A nanobody against a Bacillus Ig-like domain

The target is an Ig-like domain-containing protein from Bacillus, and the sequence used may be just one domain of it.

Target sequence: MAGNPSELSNELSVTTKPAPVPDPESISVSPSSKTLNVGETQQITATVSPSGADQGVTYTSSNTSIATVTSSGKVTAVAAGSATITVKSKVKTTVKNTVSITVVDPAPSGGE

Starting nanobody: EVQLVESGGGLVQAGGSLRLSCVASGITIDGHLMAWYRQPPGNERDWVATIIDEGTYYADSVKGRFTVSRDNAKNTLYLQMNSLEPEDTATYYCWDAEYRIWGQGTLVTVSS

Predicted complex (target, then binder):
């Protein structure tokens, strides 16, 4: 028999089967929508279902000149308008949800 | 007493440049979300640019022509305006989101 270093391990690479990690099926987001004044922030909470699935998500903004979002889901209101934050599973990018952000400009009066 | 004071406005020919300053007193602006707005004669106050820690954001009408910046040592926000057009004629205001205050404005007139 060949004295190959791999001989001790190569035939048994499949002898045990860990419990399968379920695929992501859906993402719940909180909040699902928010109105912010310019300069305010909102943290998005994202939960991937089922609970055993990978919880990693990415965040993207439809318009960063209206609302930005960090890699951890913190939204910052930049300017008046509407933006959609898309939350996607890192491991299954077809699994996603959205948060609707509306930003309101500061009042222009001299007393504000 | 918290105050923002804009300066640097004036009359300029189309194609010219101006640099506006917004000097803060009674507060430190480091780390604040701050913005420039402008109000054309007889019109609503419109967003121009926003600066936050590591990001700058611009209205589509000024992208590539205007640059917002700040000098924390001088407690001053700047707006560099290049390639000015008659449509840029307005009173320009700076705004601080942390204290929700406006300056008094500085008039920019761009002649054709």
């Amino acid at each position: 028999m060949a004295g190959n270093p791999s001989e001790l391990s190569n035939e048994l690479s499949v002898t045990t089967k860990p419990a399968p990690v379920p695929d992501p099926e859906s993402i719940s987001v909180s909040p699902s929508s928010k109105t912010l004044n310019v300069g305010e922030t909102q943290q998005i909470t994202a939960t991937v279902s089922p609970s055993g699935a990978d919880q990693g998500v990415t965040y993207t903004s439809s318009n960063t000149s209206i609302a930005t979002v960090t890699s951890s889901g913190k939204v910052t209101a930049v300017a008046a308008g509407s933006a959609t934050i898309t939350v996607k599973s890192k491991v299954k990018t077809t699994v996603k949800n959205t948060v609707s952000i509306t930003v309101v400009d500061p009042a222009p009066s001299g007393g504000e | 007493e918290v105050q923002l004071v804009e300066s640097g406005g004036g009359l300029v020919q189309a194609g010219g440049s101006l640099r506006l300053s917004c000097v803060a007193s009674g507060i430190t602006i480091d780390g604040h979300l701050m913005a420039w707005y402008r109000q054309p004669p007889g019109n609503e106050r419109d967003w121009v640019a926003t600066i936050i820690d590591e990001g700058t954001y611009y209205a589509d009408s000024v992208k590539g022509r205007f640059t917002v910046s700040r000098d924390n040592a001088k407690n001053t926000l700047y707006l560099q305006m290049n390639s000015l057009e008659p449509e840029d004629t307005a009173t320009y205001y700076c705004w601080d989101a942390e204290y929700r205050i406006w300056g008094q404005g500085t008039l920019v007139t761009v002649s054709s």

The site combines strand residues, including G39 and T68, with loops around V38, S65 and V78 and a proline-rich stretch from D105 to S109. Numbering runs sequentially along each chain and follows no antibody scheme. All structures are computed, as is every verdict on whether a mutation strengthens, weakens or maintains binding.

At the start, the nanobody's framework holds that stretch. Its Y37 hydrogen-bonds to target D105, R45 and W102 bond to the backbone of target P108 and A107, and W47 lies against target S65 and A79. Each step mutates the running best, and mutated residues always belong to the binder.

We begin with L33→V in CDR1 and Y58→S in CDR2. L33 rests on target G39, while Y58 only grazes target S65. The modelled interface holds level, and the mutations are not kept. V33 still covers G39, S58 makes no lasting contact, and binder W95 trades packing on target V38 for a hydrogen bond to its backbone. Neither large side chain seems essential.

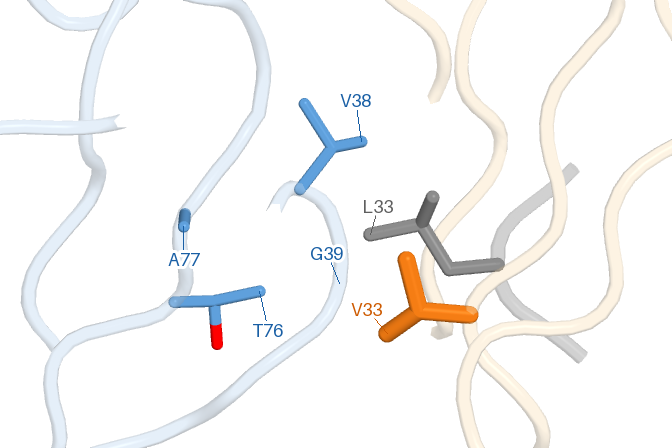
L33→V near target V38, G39, T76 and A77, with the old side chain gray, the new one orange and the target blue. Each close-up shows one of several predicted models, with close polar atoms joined by dashes; the discussion ignores those that don't recur across predictions.

The next step pairs L33→S with W95→L. The leucine covers target G39, and the CDR3 tryptophan lies against target V38 and P106. The modelled interface deteriorates sharply, leaving no reliable pose. Both replacements remove nonpolar surface, which may be the cause, though their effects cannot be separated.

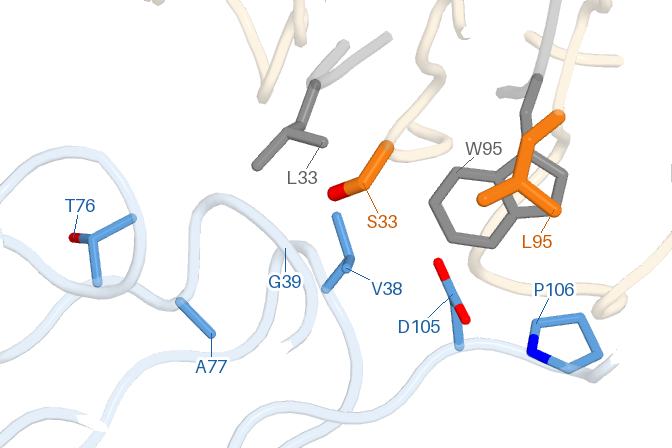
L33→S and W95→L beside target V38, G39 and P106.

L33→A and W95→I revisit the same contacts, joined by R100→S, whose CDR3 arginine just reaches target E112. Again there is a large deterioration, with no dependable placement. Isoleucine is hydrophobic, but probably cannot stand in for a broad ring against proline.

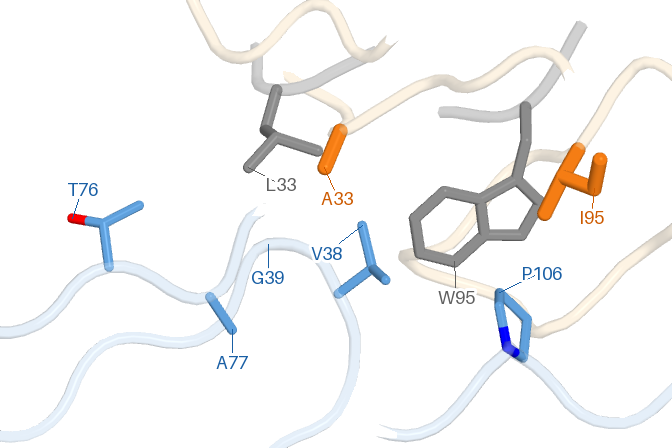
L33→A and W95→I near target V38, G39 and P106.

Then come T50→F, A97→N and I101→V. T50, in CDR2, packs against target V78 and hydrogen-bonds to its backbone. In CDR3, A97 brushes target V38 and G39, and I101 has no stable contact. The modelled interface deteriorates badly, and docking becomes uncertain. Phenylalanine lacks the bonding hydroxyl, and asparagine may crowd position 97.

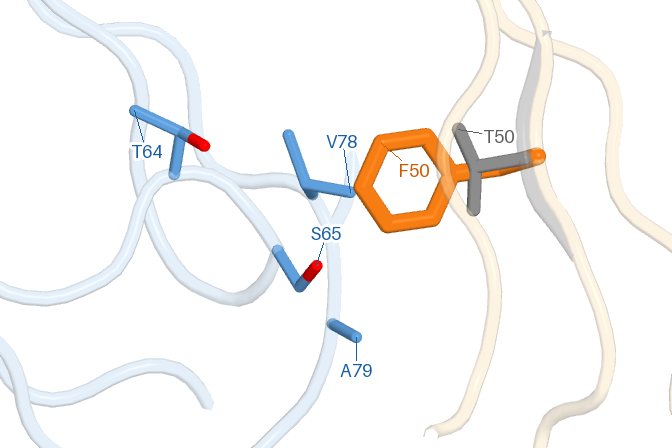
T50→F on the earlier design's pose, near target S65, V78 and A79.

Y57→H, Y58→P and R100→Q follow. The CDR2 residue Y57 spreads across target T64, S65, T68 and V78, whereas the other two touch only marginally. This time the modelled interface plainly deteriorates. H57 keeps only V78, and P58 and Q100 make no steady contact, although binder W102 gains target S109. The smaller ring probably covers too little, and proline may strain the backbone.

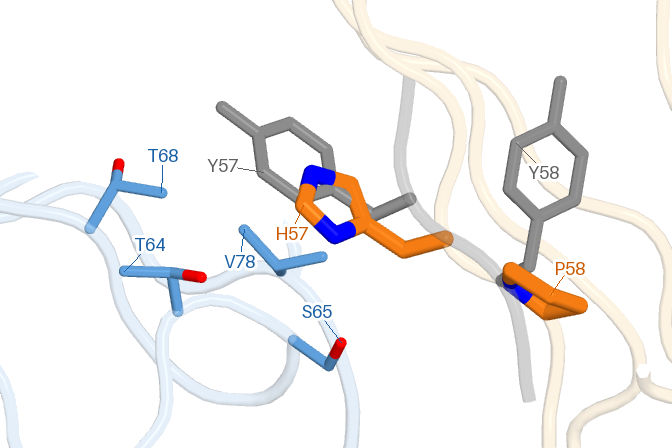
Y57→H and Y58→P opposite target T64, S65, T68 and V78.

The next step combines D30→E, L33→V and A97→G. D30 in CDR1 has no regular partner, L33 sits on target G39, and A97 skims target V38 and G39. The modelled interface improves, making this the running best. E30 stays free, V33 adds target T76, and G97 lightly touches target V38, G39 and E40. W95 swaps packing on V38 for the backbone bond, Y57 lets go of target T64, and R100 now forms a salt bridge with E40. Smaller side chains may let the binder settle closer around G39.

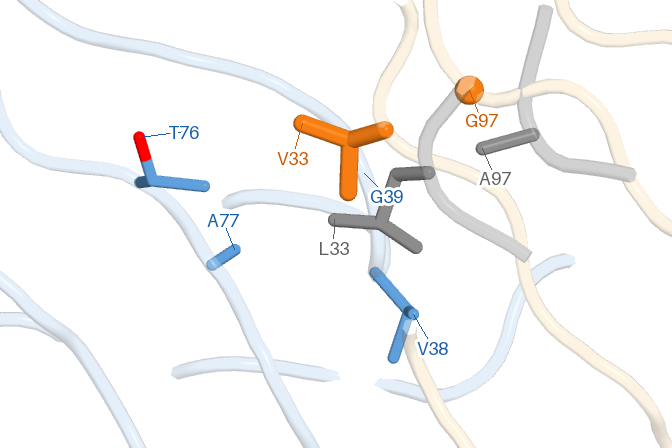
L33→V and A97→G around target V38, G39, T76 and A77.

On that design we try A35→W, G97→W and R100→N. A35 in CDR1 and G97 both graze target V38, and R100 pairs with target E40. The result is a severe deterioration, without a credible pose. The tryptophans probably overfill a close approach, and asparagine cannot form the salt bridge.

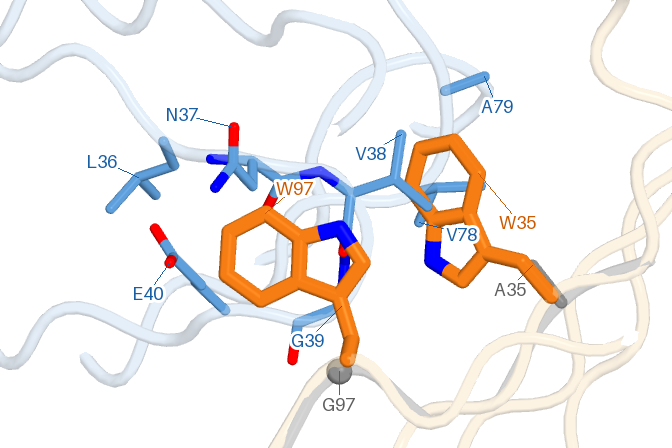
G97→W and A35→W on the earlier design's pose, around target V38, G39 and E40.

G97→D and R100→T alter the glycine beside target V38 to E40 and the arginine paired with E40. The modelled interface deteriorates steeply, and the binder finds no convincing position. Adding an acid near E40 while removing its positive partner plausibly turns attraction into repulsion.

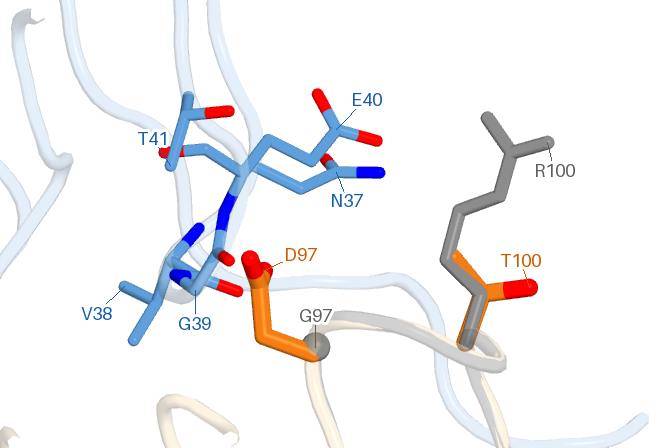
G97→D and R100→T on the earlier design's pose, near target V38, G39 and E40.

V33→K and T50→I change the valine on target G39 and T76 and the threonine bonded to target V78. A large deterioration follows, with no trustworthy pose. Lysine may bury a charge in a snug spot, while isoleucine keeps threonine's branching but loses its hydroxyl.

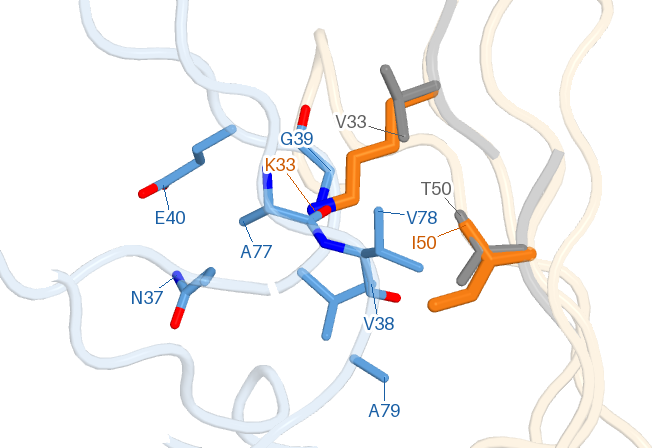
T50→I and V33→K on the earlier design's pose, near target G39, A77 and V78.

Next are T50→A, Y57→F and W95→G. The first two residues meet target V78, and W95 links target V38 and P106. The modelled interface deteriorates heavily and cannot be placed with confidence. Losing the threonine hydroxyl and the entire indole seems costlier than the conservative change at 57, but none is tested alone.

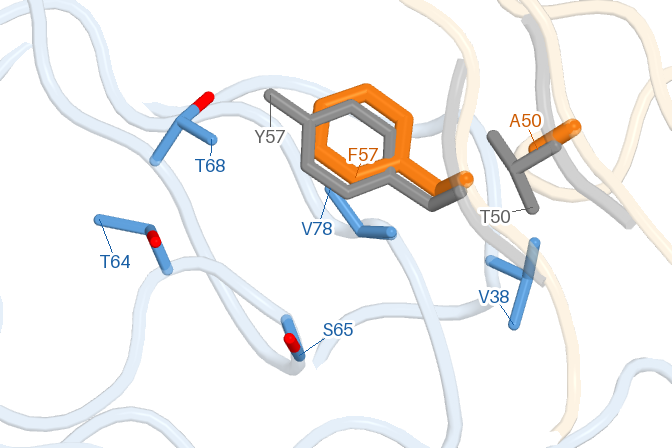
Y57→F and T50→A on the earlier design's pose, facing target S65, T68 and V78.

V33→L and G97→A restore the starting residues where valine touches target G39 and T76 and glycine skirts target V38 to E40. The modelled interface clearly deteriorates. L33 misses T76 and W95 loses its backbone bond, although Y57 regains target T64. Since E30 is still present, the earlier gain probably owes more to V33 and G97.

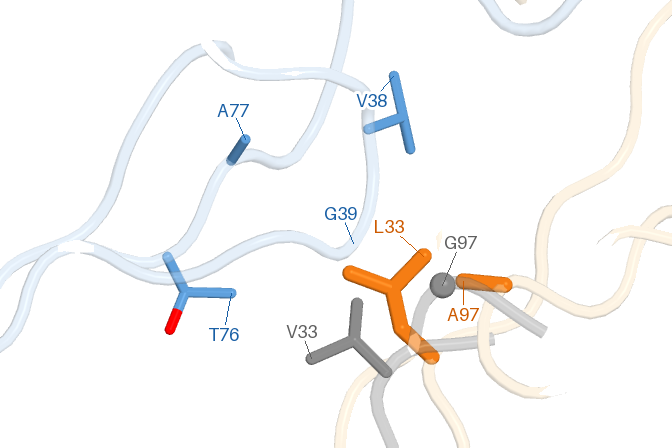
V33→L and G97→A beside target V38, G39, T76 and A77.

Another step brings V33→T, Y57→G and R100→S, at residues that meet target G39 and T76, V78, and E40 respectively. The deterioration is large, and no firm pose emerges. Threonine mimics valine's shape, so the lost ring and charge are likelier causes.

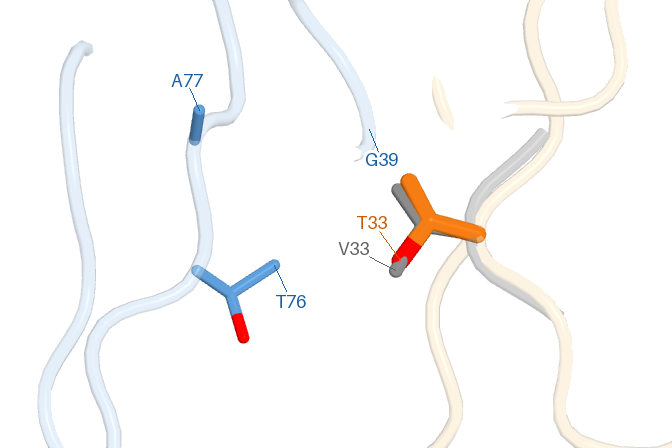
V33→T on the earlier design's pose, next to target G39, T76 and A77.

W95→Q and R100→L replace the tryptophan spanning target V38 and P106 and the arginine at target E40. Here the modelled interface deteriorates drastically, with no settled binding mode. Glutamine can donate a hydrogen bond but offers proline no aromatic face, and leucine is uncharged; either could be responsible.

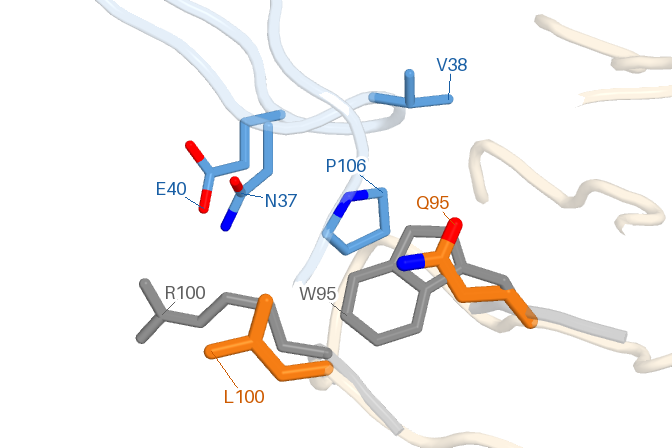
W95→Q and R100→L near target V38, E40 and P106.

Now come H32→D, E98→K and R100→K. H32 in CDR1 has no consistent contact, E98 in CDR3 brushes target G39, and R100 pairs with target E40. The modelled interface improves, and all three enter the running best. K100 keeps the salt bridge and also packs against E40, while D32 and K98 stay peripheral. Reversing the charge at 98 may also suit this acidic neighbourhood.

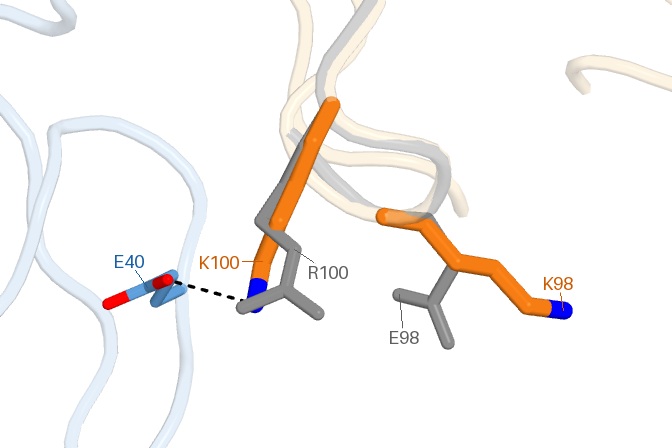
R100→K and E98→K with target E40.

V33→L and G97→A are then repeated in this background, again at the residues facing target G39 and T76 and target V38 to E40. The modelled interface deteriorates by a wide margin. Contact with T76 goes, along with the W95 backbone bond and K100's hold on E40, despite added packing on target V38, S65 and T68. The extra bulk seems to hold CDR3 away from its polar partners.

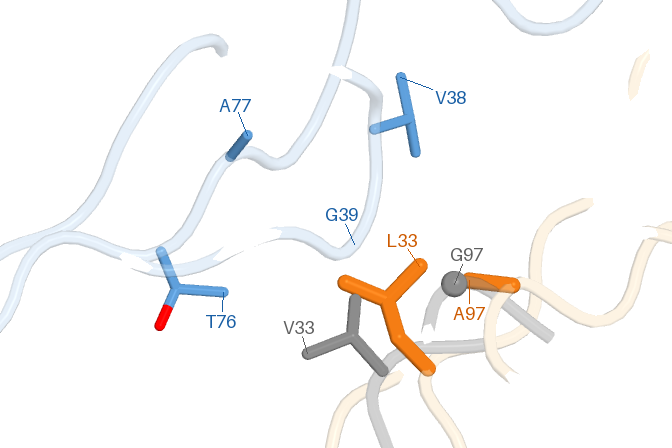
V33→L and G97→A against target V38, G39, T76 and A77.

The next mutations are I52→N, Y57→D and W95→Y. I52 in CDR2 skims target T68 and T76, Y57 covers target S65 and V78, and W95 holds target V38 and P106. A major deterioration leaves the pose unresolved. Aspartate is an unlikely partner for valine, and tyrosine may not reproduce the indole's bonding geometry.

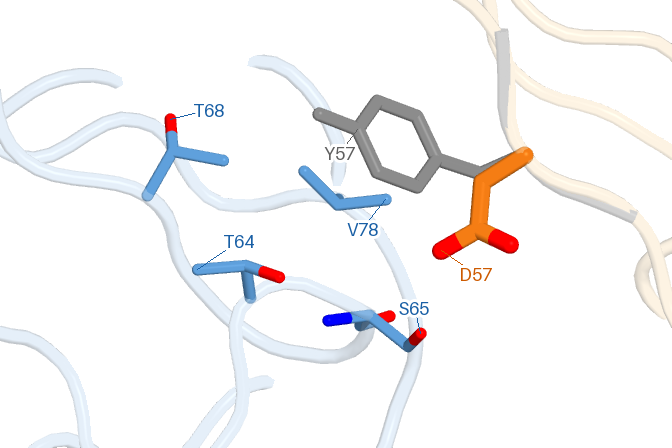
Y57→D on the earlier design's pose, opposite target S65, T68 and V78.

I52→T and D53→E change the isoleucine grazing target T68 and T76 and a CDR2 neighbour with no lasting contact. The modelled interface improves, and this becomes the running best. T52 lightly touches target T76 and V78, E53 stays free, and Y57 releases target S65. These contacts do not explain the gain.

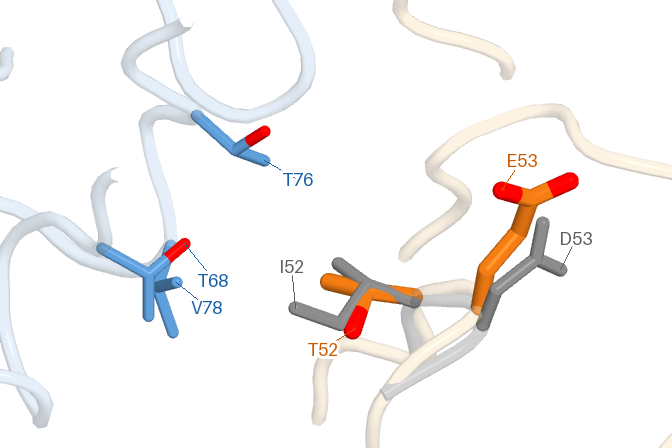
I52→T and D53→E near target T68, T76 and V78.

E54→D, G97→N and K100→N alter a CDR2 residue without a steady partner, the glycine near target G39 and the lysine on target E40. The modelled interface deteriorates greatly, and no reliable pose remains. Crowding at 97 and the missing charge at 100 are the likely reasons.

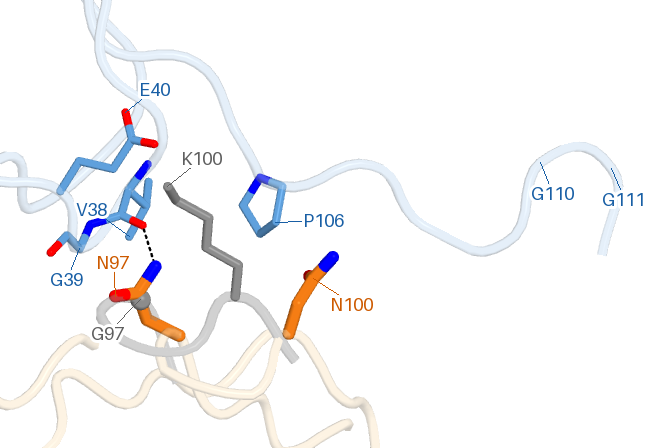
G97→N and K100→N on the earlier design's pose, near target V38, G39 and E40.

The best design overall carries D30→E, H32→D, L33→V, I52→T, D53→E, A97→G, E98→K and R100→K. Its modelled interface is confidently placed and much improved over the start.

Final sequence: EVQLVESGGGLVQAGGSLRLSCVASGITIEGDVMAWYRQPPGNERDWVATITEEGTYYADSVKGRFTVSRDNAKNTLYLQMNSLEPEDTATYYCWDGKYKIWGQGTLVTVSS

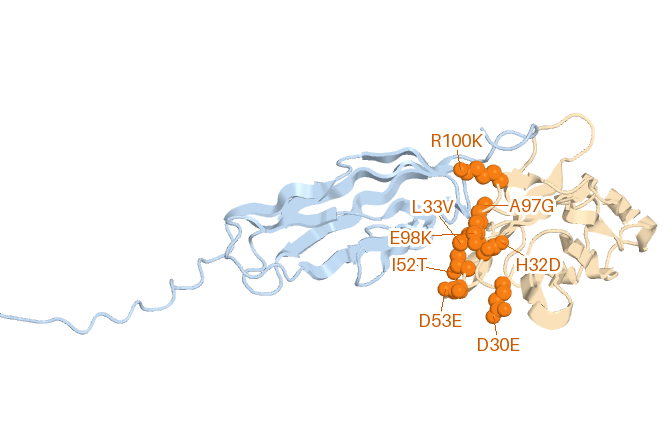
The final complex, with the target pale blue, the binder pale orange and side chains that differ from the start as orange spheres.

The predictions favor a close fit around target G39, with a compact valine at binder position 33 and glycine at 97. They favor a positive side chain at 100 for target E40, and tryptophan at 95 to bond to the V38 backbone and cover P106. Target V78 is served by the hydroxyl of T50 and the ring of Y57. Binder Y37, R45 and W102 hold target D105 to P108, and W47 covers target A79, though these framework residues were never varied.

The changes to avoid, on these predictions, are added bulk at 33, 35 or 97, acid near target E40, a neutral residue at 100, and replacement of T50, Y57 or W95. Because mutations always came in groups, each single-position preference remains an inference.